A lone tryptophan, set in a helix, was the bulkiest residue of a site otherwise rich in small and aliphatic side chains. The target was an alpha/beta hydrolase from Pseudoroseomonas cervicalis, possibly one domain of the protein, and the binder was a 124-residue nanobody. All structures were modelled, so every effect on binding described here is a prediction and not a measurement.

Target sequence: MADYVAQARTALMQAGGPVVAIGHSLGALVAQRLLLEPRLRAAALLAPVPPEGLWLSSTRLALTDPALWAEAARMDAPPGSTPPELAPALFGAGMPVPLARDYAARLGGESRTALLEAQLPQPVPYGWLHGRPVLVLGAGEDRLIPEDAVRRCALWHGRHAEFLPGHGHLMMLEPGWPALADRLIAWLQALPG

Starting nanobody: QVQLQQSGGGLVQAGGSLRLSCAASGRTFSNADSGWFRQAPGKEREFVGGIYWTGGPTTYADSVRGRFTISRDDAKATVYLQMNSLKPEDTAVYYCATAKYYSKLSFGLYLLIWGQGTQVTVSS

This is the structural model for those sequences.
């Protein structure tokens, strides 16, 4: 996590003006850790890893779907390591299985250290401290980041969680992606200033 | 340091045309997706349209579809907004925006920056 945040901070500091971050999953956790940066104006958090980390959610997943838990725990493995039969679990019910398998084959190669650190609480500023606009948008069929984790993330930032029905964890890759795009555009349009 | 330098605005009569330019300085955002927003006095900011850095599909708001065209000149690291058949309701400050996909994460992070704004005024 620290290396990802440091690299993202460098890109943020190289910007010539205010930045809006749009982060998904681990990228949303990186965005949250940058909310005190002067150049970060606002953040949209899509299926976010919450500030308390994933240890509660991972424990629940291990008890309810051990096969999916085991694959989520191997996200440091090389791309193409995910069994094809588990690829549909990363997506909503409307995702064609062949397309789900193709995208899942490209997943992997995450830092093992970052994945382990994401289980634990992260140094994320509370909403009352950073004061920045934050959108928290979950996926209604997300099996990796459960609804309660998304709601706790929103509460941390003083916001209400919103959910896209019919979408899984990789919501941006699903045929329903226009609904995600429409919500992001509406949020960007409503930002003050 | 990366900046978006905008140019090309001004005053034009209804039915006329303008071309706005948005040039990226620095290397970090030269290969980034680009888009345009506008804000009229007393109104909310409005998305106008966007283009992928690779020259993929463009998107447009319904209010400008068929009249506005977004294009890219990779040699100049510049994105253009061609505005035709301009109407008085197109009067606004136009902002270019660029979004860098942070490719070092398997799960994405986009960093979106804005240009300084360019006034477009369409007279009756």
């Amino acid at each position: 996590m620290a290396d990802y945040v440091a690299q993202a901070r460098t890109a943020l500091m190289q910007a010539g003006g205010p930045v809006v971050a749009i982060g998904h999953s681990l990228g949303a956790l990186v965005a949250q850790r940058l909310l005190l940066e002067p150049r970060l104006r606002a953040a949209a958090l899509l299926a976010p890893v919450p500030p308390e980390g994933l240890w509660l959610s991972s424990t629940r997943l291990a008890l309810t779907d051990p096969a999916l838990w085991a694959e989520a725990a191997r996200m440091d493995a090389p791309p193409g390591s995910t069994p094809p039969e588990l690829a549909p679990a990363l997506f909503g019910a409307g995702m064609p299985v062949p397309l789900a398998r193709d995208y899942a084959a490209r997943l992997g190669g995450e830092s093992r250290t970052a994945l382990l650190e994401a289980q634990l609480p992260q140094p994320v500023p509370y909403g009352w401290l950073h004061g920045r606009p934050v959108l928290v948008l979950g996926a209604g069929e997300d099996r990796l980041i459960p609804e309660d984790a998304v709601r706790r993330c929103a509460l941390w930032h003083g916001r209400h969680a919103e959910f896209l029905p019919g979408h899984g964890h990789l919501m941006m890759l699903e045929p329903g992606w226009p609904a995600l795009a429409d919500r992001l555009i509406a949020w960007l349009q409503a930002l003050p200033g | 340091q990366v900046q978006l330098q905008q140019s090309g605005g001004g005053l034009v009569q209804a039915g006329g045309s303008l071309r706005l330019s948005c040039a990226a300085s620095g290397r970090t955002f030269s290969n980034a997706d680009s888009g345009w927003f506008r804000q009229a006095p007393g109104k909310e900011r409005e998305f106008v349209g966007g283009i992928y850095w690779t020259g993929g599909p463009t998107t447009y708001a319904d209010s400008v579809r068929g009249r506005f065209t977004i294009s890219r000149d990779d040699a100049k690291a510049t994105v253009y907004l061609q505005m035709n058949s301009l109407k008085p309701e197109d009067t606004a400050v136009y902002y270019c925006a660029t979004a860098k996909y942070y490719s070092k994460l398997s799960f994405g992070l986009y960093l979106l920056i804005w240009g300084q704004g360019t006034q477009v005024t369409v007279s009756s």

Residues are numbered sequentially along each chain, not by an antibody scheme. At the start, CDR3 ran alongside a target strand, with binder G108, Y110 and L112 making backbone hydrogen bonds to target H24, I22 and V20. Framework F37 and F47 rested against the target helix bearing I185, L188 and Q189. Each trial modified the best design so far, called the template.

## Trial 1: L111E/L112I

L111E/L112I scored far below the starting design. Binder L111 had lain against target A11, V19 and A21, and L112 against V20 and L188, but the variant could not be placed reliably. A charged glutamate among nonpolar groups was a plausible cause, although the isoleucine may have contributed.

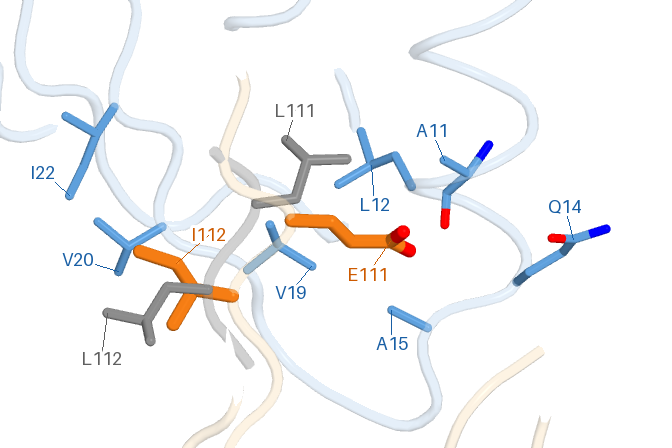
L111E/L112I laid onto the earlier pose near target A11, V19 and V20, with old side chains gray, new ones orange and target residues blue. Each close-up shows one of several predicted models, with close polar atoms joined by dashes; some don't hold up in repeat predictions, and the text doesn't count them.

## Trial 2: L105R/S106V

The CDR3 swaps L105R/S106V were predicted to be neutral. Binder L105 had touched target Y4, whereas arginine hydrogen-bonded to T82 and the backbone around M75 and P78. Valine gave up the serine's side-chain bond to target E110 but lay against it, L26 and M75. These new contacts brought no net gain, and the template stood.

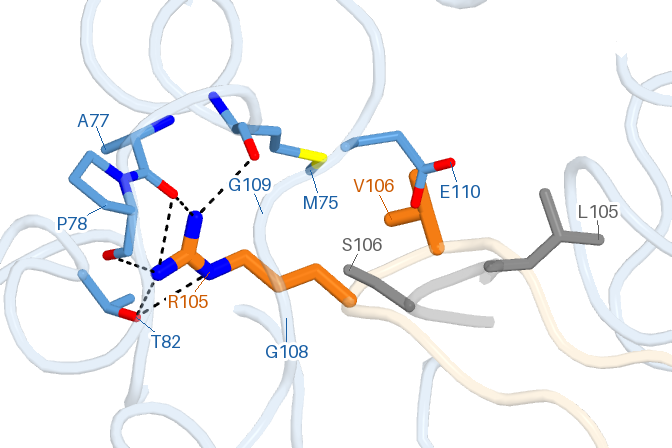
L105R/S106V near target M75, P78, T82 and E110, with the old binder laid onto the new pose.

## Trial 3: L105Y/F107L

L105Y/F107L ranked level with the template and was not kept. The tyrosine met target G108, G109 and E110 instead of Y4. Binder F107 had contacted target H24, S25, M75, E110 and L170, while leucine turned to Y4, L26 and G27. This part of CDR3 seemed to tolerate several arrangements.

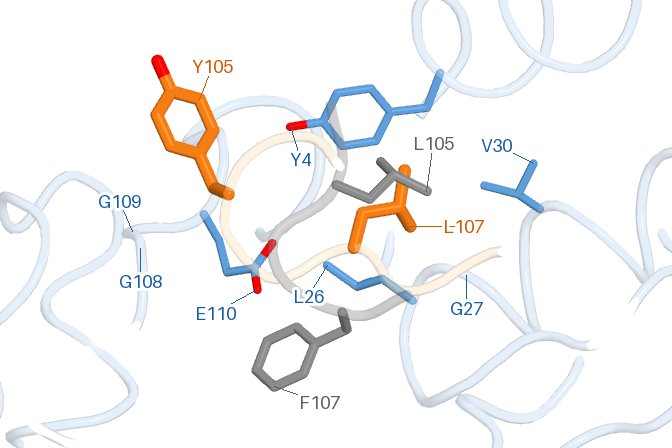
L105Y/F107L with target Y4, L26, G27 and G108 to E110.

## Trial 4: F107R/Y110Q

F107R/Y110Q outperformed the template in silico and replaced it. Arginine lost the ring's packing and only grazed target E110, while glutamine kept the backbone bond to target I22, which needs no particular side chain. A positive charge near the glutamate may have helped, but the contacts did not explain the gain.

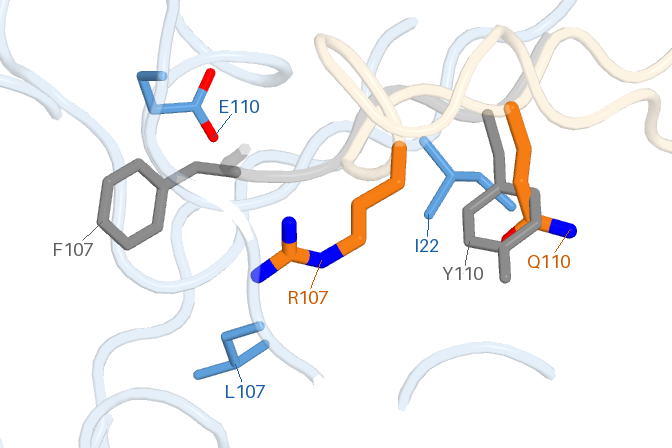
F107R/Y110Q near target I22 and E110, with the old binder laid onto the new pose.

## Trial 5: L109Y/I113H

By the model, L109Y/I113H was far less likely to bind. Binder L109 had rested on target V30, and I113 had brushed A15, P18 and V19. No dependable complex emerged. Both swaps put polar rings into largely nonpolar surroundings, so either could have been responsible.

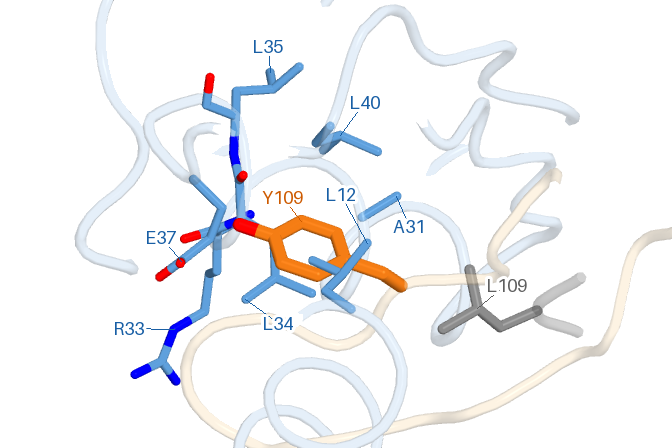
L109Y laid onto the earlier pose near target L12, A31, L34 and L35.

## Trial 6: Y102L/L109Y

Y102L/L109Y ranked far lower than the template. Binder Y102 had leaned on target A11 and L109 on V30, and again the variant's position was uncertain. The swap shared with the preceding trial was L109Y, suggesting that tyrosine was too large or polar beside the V30 helix, though it was never tested alone.

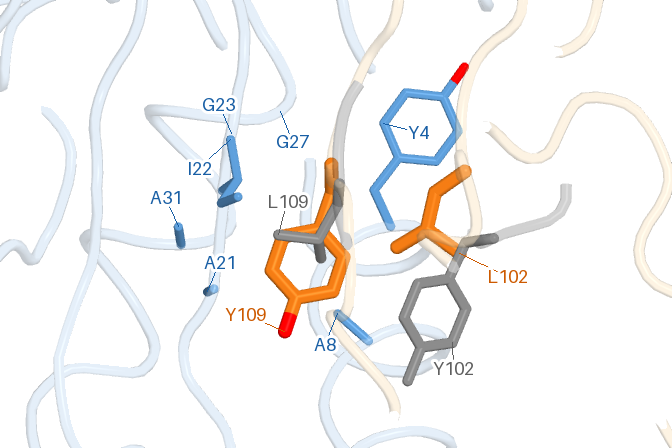
Y102L/L109Y with target Y4, A8, A21, G27 and A31.

## Trial 7: Y102V/S103G

Y102V/S103G was predicted to be beneficial and became the template. Where the tyrosine had met target A11, valine settled against Q7 and A8 of the same helix. Binder S103 had made no lasting contact, and glycine lightly touched Q7. Smaller residues may have let CDR3 sit closer to this helix, but their contributions could not be separated.

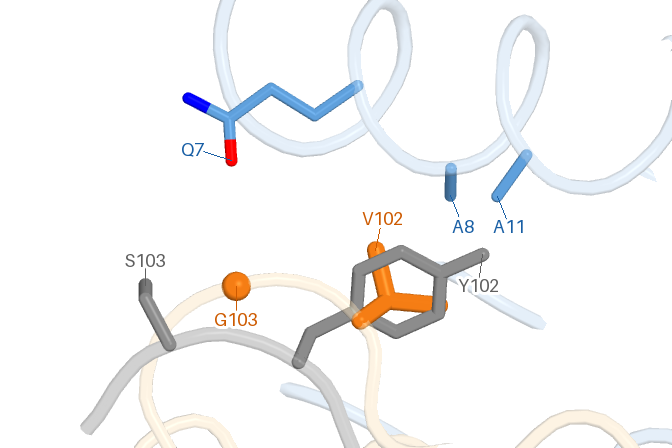
Y102V/S103G with target Q7, A8 and A11.

## Trial 8: K104P/L109F

K104P/L109F underperformed the template in silico. Neither residue at binder position 104 engaged the target consistently. Phenylalanine kept the leucine's contacts with target G27 and V30 and added A8, A21 and A31, while binder V102 lost Q7. The ring may have crowded the space between helices and strand, although an effect of the proline was not excluded.

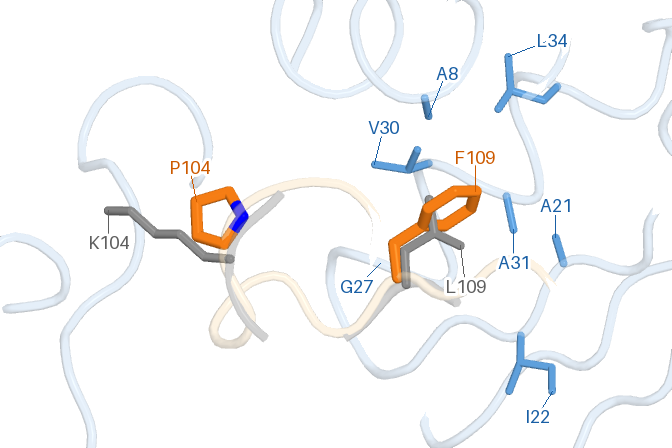
K104P/L109F with target A8, A21, G27, V30 and A31.

## Trial 9: G108A/L111P

G108A/L111P was predicted to be strongly deleterious. Binder G108 had bonded to the backbone of target H24, and L111 had lain against A11, L12, V19 and A21. The model found no convincing arrangement for the variant. Proline lacks an amide hydrogen and fits strands poorly, and alanine may have needed room that glycine did not.

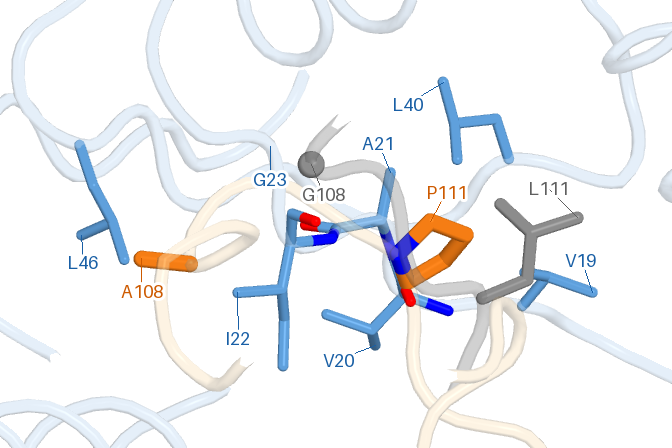
G108A/L111P laid onto the earlier pose along target V19 to G23.

## Trial 10: Y52L/V102N/S106T/L109F

Y52L/V102N/S106T/L109F scored well below the template, a large drop. In CDR2, leucine lost the tyrosine's contact with target W177, and in CDR3, asparagine lost the valine's hold on Q7 and A8. Threonine, like serine, made only glancing contact near target E110. F109 again spread across the target, now reaching L34, but this evidently did not compensate for the other changes and may itself have been costly.

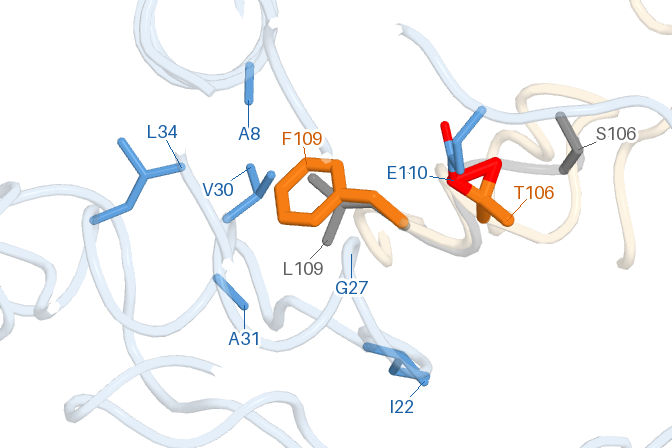
S106T/L109F with target A8, G27, V30, L34 and E110.

## Trial 11: Y52N/V102A/L109P/L111V

The variant Y52N/V102A/L109P/L111V was much less likely to bind, by the model, and had no reliable placement. Every swap shrank a binder residue that touched the target: Y52 at W177, V102 at Q7 and A8, L109 at G27 and V30, and L111 around V19 and A21. Lost packing and a proline in the paired strand were both credible causes.

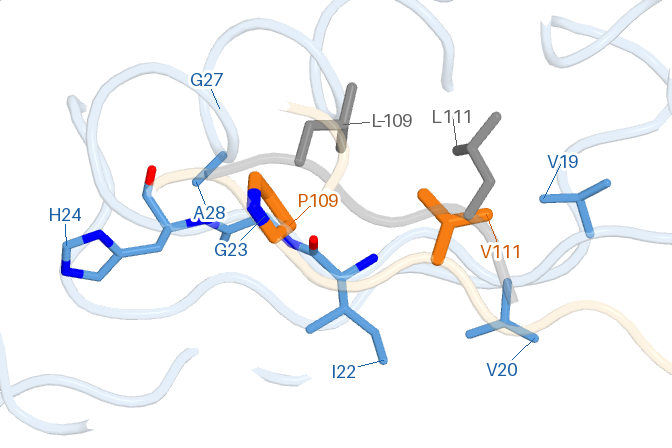
L109P/L111V laid onto the earlier pose near target V19, I22, H24 and G27.

## Trial 12: Y52R/P57R/K104P/L105F

Y52R/P57R/K104P/L105F scored above the template and was carried forward. Binder R52 only skimmed target W177, but R57 lay against it, where proline had made no regular contact. Arginine suits an indole ring through its long chain and flat, charged tip. F105 gained a nonpolar contact with target L173 that leucine had lacked, and P104 stayed clear of the target. No swap could be credited alone, but K104P was evidently tolerable, which pointed to L109F as the likelier liability in trial 8.

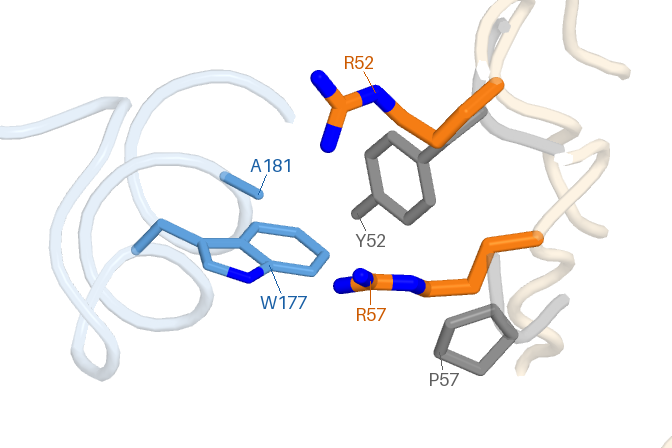
Y52R/P57R with target W177 and A181.

## Trial 13: R52Y/L112Q

R52Y/L112Q underperformed the new template by a wide margin. The restored tyrosine rested on target W177. Glutamine kept the backbone bond and packing at target V20 but exchanged L188 for I22, and binder W114 gained a backbone bond to target P18. Since earlier templates had tolerated Y52, the polar side chain at 112 was the stronger suspect.

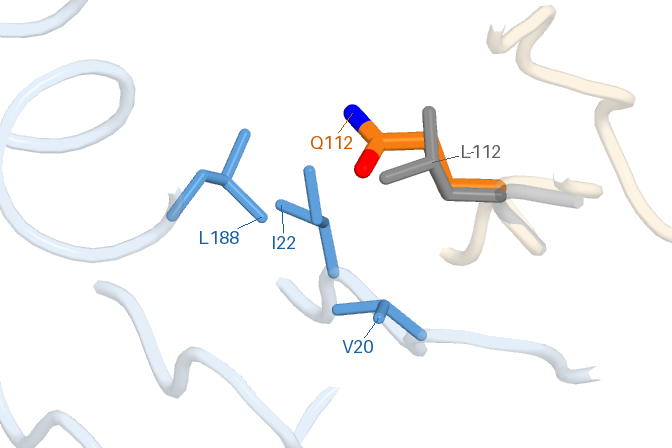
L112Q with target V20, I22 and L188.

## Trial 14: F105N/L112F

F105N/L112F ranked far lower than the template. Asparagine lost target L173 and merely brushed E110. Phenylalanine at 112, like glutamine, kept V20 and traded L188 for I22, while binder V102 lost target A11 and binder R107 its backbone bond to target G27. Because this ring was nonpolar, leucine's shape probably mattered as well as its hydrophobicity, though F105N could have shared the blame.

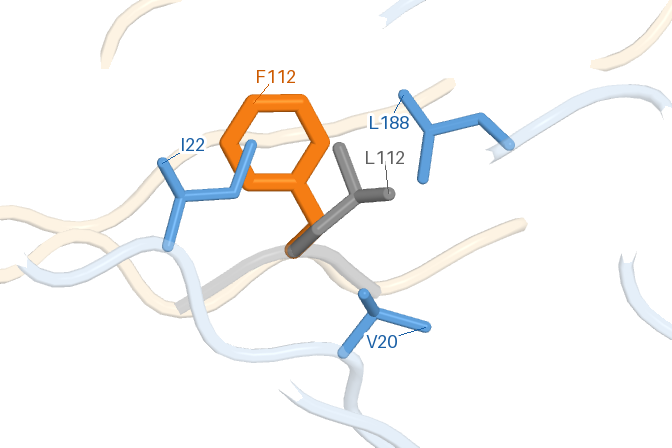
L112F with target V20, I22 and L188.

## Trial 15: S106F/R107K/G108R/L111V

S106F/R107K/G108R/L111V was predicted to be severely deleterious, and its complex could not be modelled with confidence. Binder S106 had scarcely met target E110, but R107 by now lay against Y4 and hydrogen-bonded to Q7 and the G27 backbone. G108 had paired with target H24, and L111 had covered A11, V19 and A21. Enlarging the glycine or shortening the leucine may have disturbed the strand pairing, but the cause was not isolated.

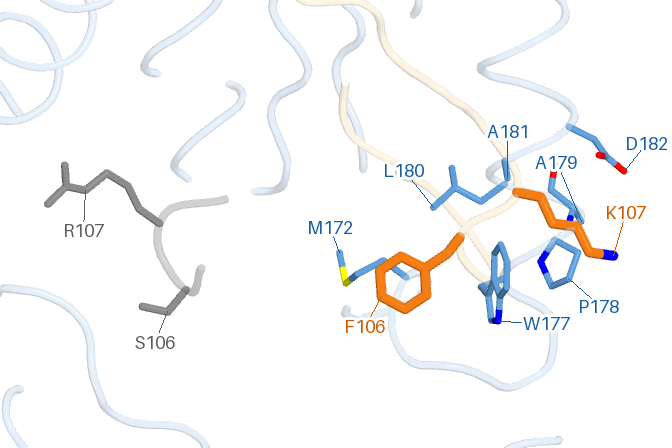
S106F/R107K laid onto the earlier pose near target M172, W177 and L180.

## The resulting design

The best design came from trial 12 and carried Y52R/P57R/Y102V/S103G/K104P/L105F/F107R/Y110Q. It ranked far higher than the start, and its predicted interface was moderately confident.

Final nanobody: QVQLQQSGGGLVQAGGSLRLSCAASGRTFSNADSGWFRQAPGKEREFVGGIRWTGGRTTYADSVRGRFTISRDDAKATVYLQMNSLKPEDTAVYYCATAKYVGPFSRGLQLLIWGQGTQVTVSS

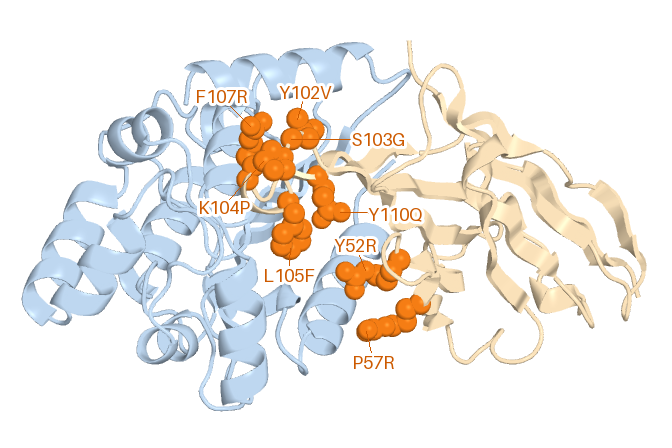
The final complex, with the target pale blue, the binder pale orange and side chains that differ from the start as orange spheres.

The predictions favored a CDR3 strand paired with target V20, I22 and H24, with glycine at binder position 108 and leucines at 109, 111 and 112. These leucines met target G27/V30, A11/V19/A21 and V20/L188, respectively. Every variant that altered one of them ranked lower, always alongside other swaps, which argued against charged or polar groups, aromatic rings, proline and beta-branched residues there. Binder position 110 bonded through its backbone and accepted tyrosine or glutamine.

Around this core, the model favored valine at binder position 102 against target Q7, A8 and A11, followed by glycine, and arginine at 107 beside Y4 and Q7. It also favored phenylalanine at 105 against target L173 and CDR2 arginines near W177, although each arrived in combination. Framework V2, F37, R45 and F47 anchored the edges at target Q14, G16 and I185 to G193, and were never varied. Binder positions 104 to 107 appeared the most open to change, whereas extra contacts were no reason to add bulk within the paired strand.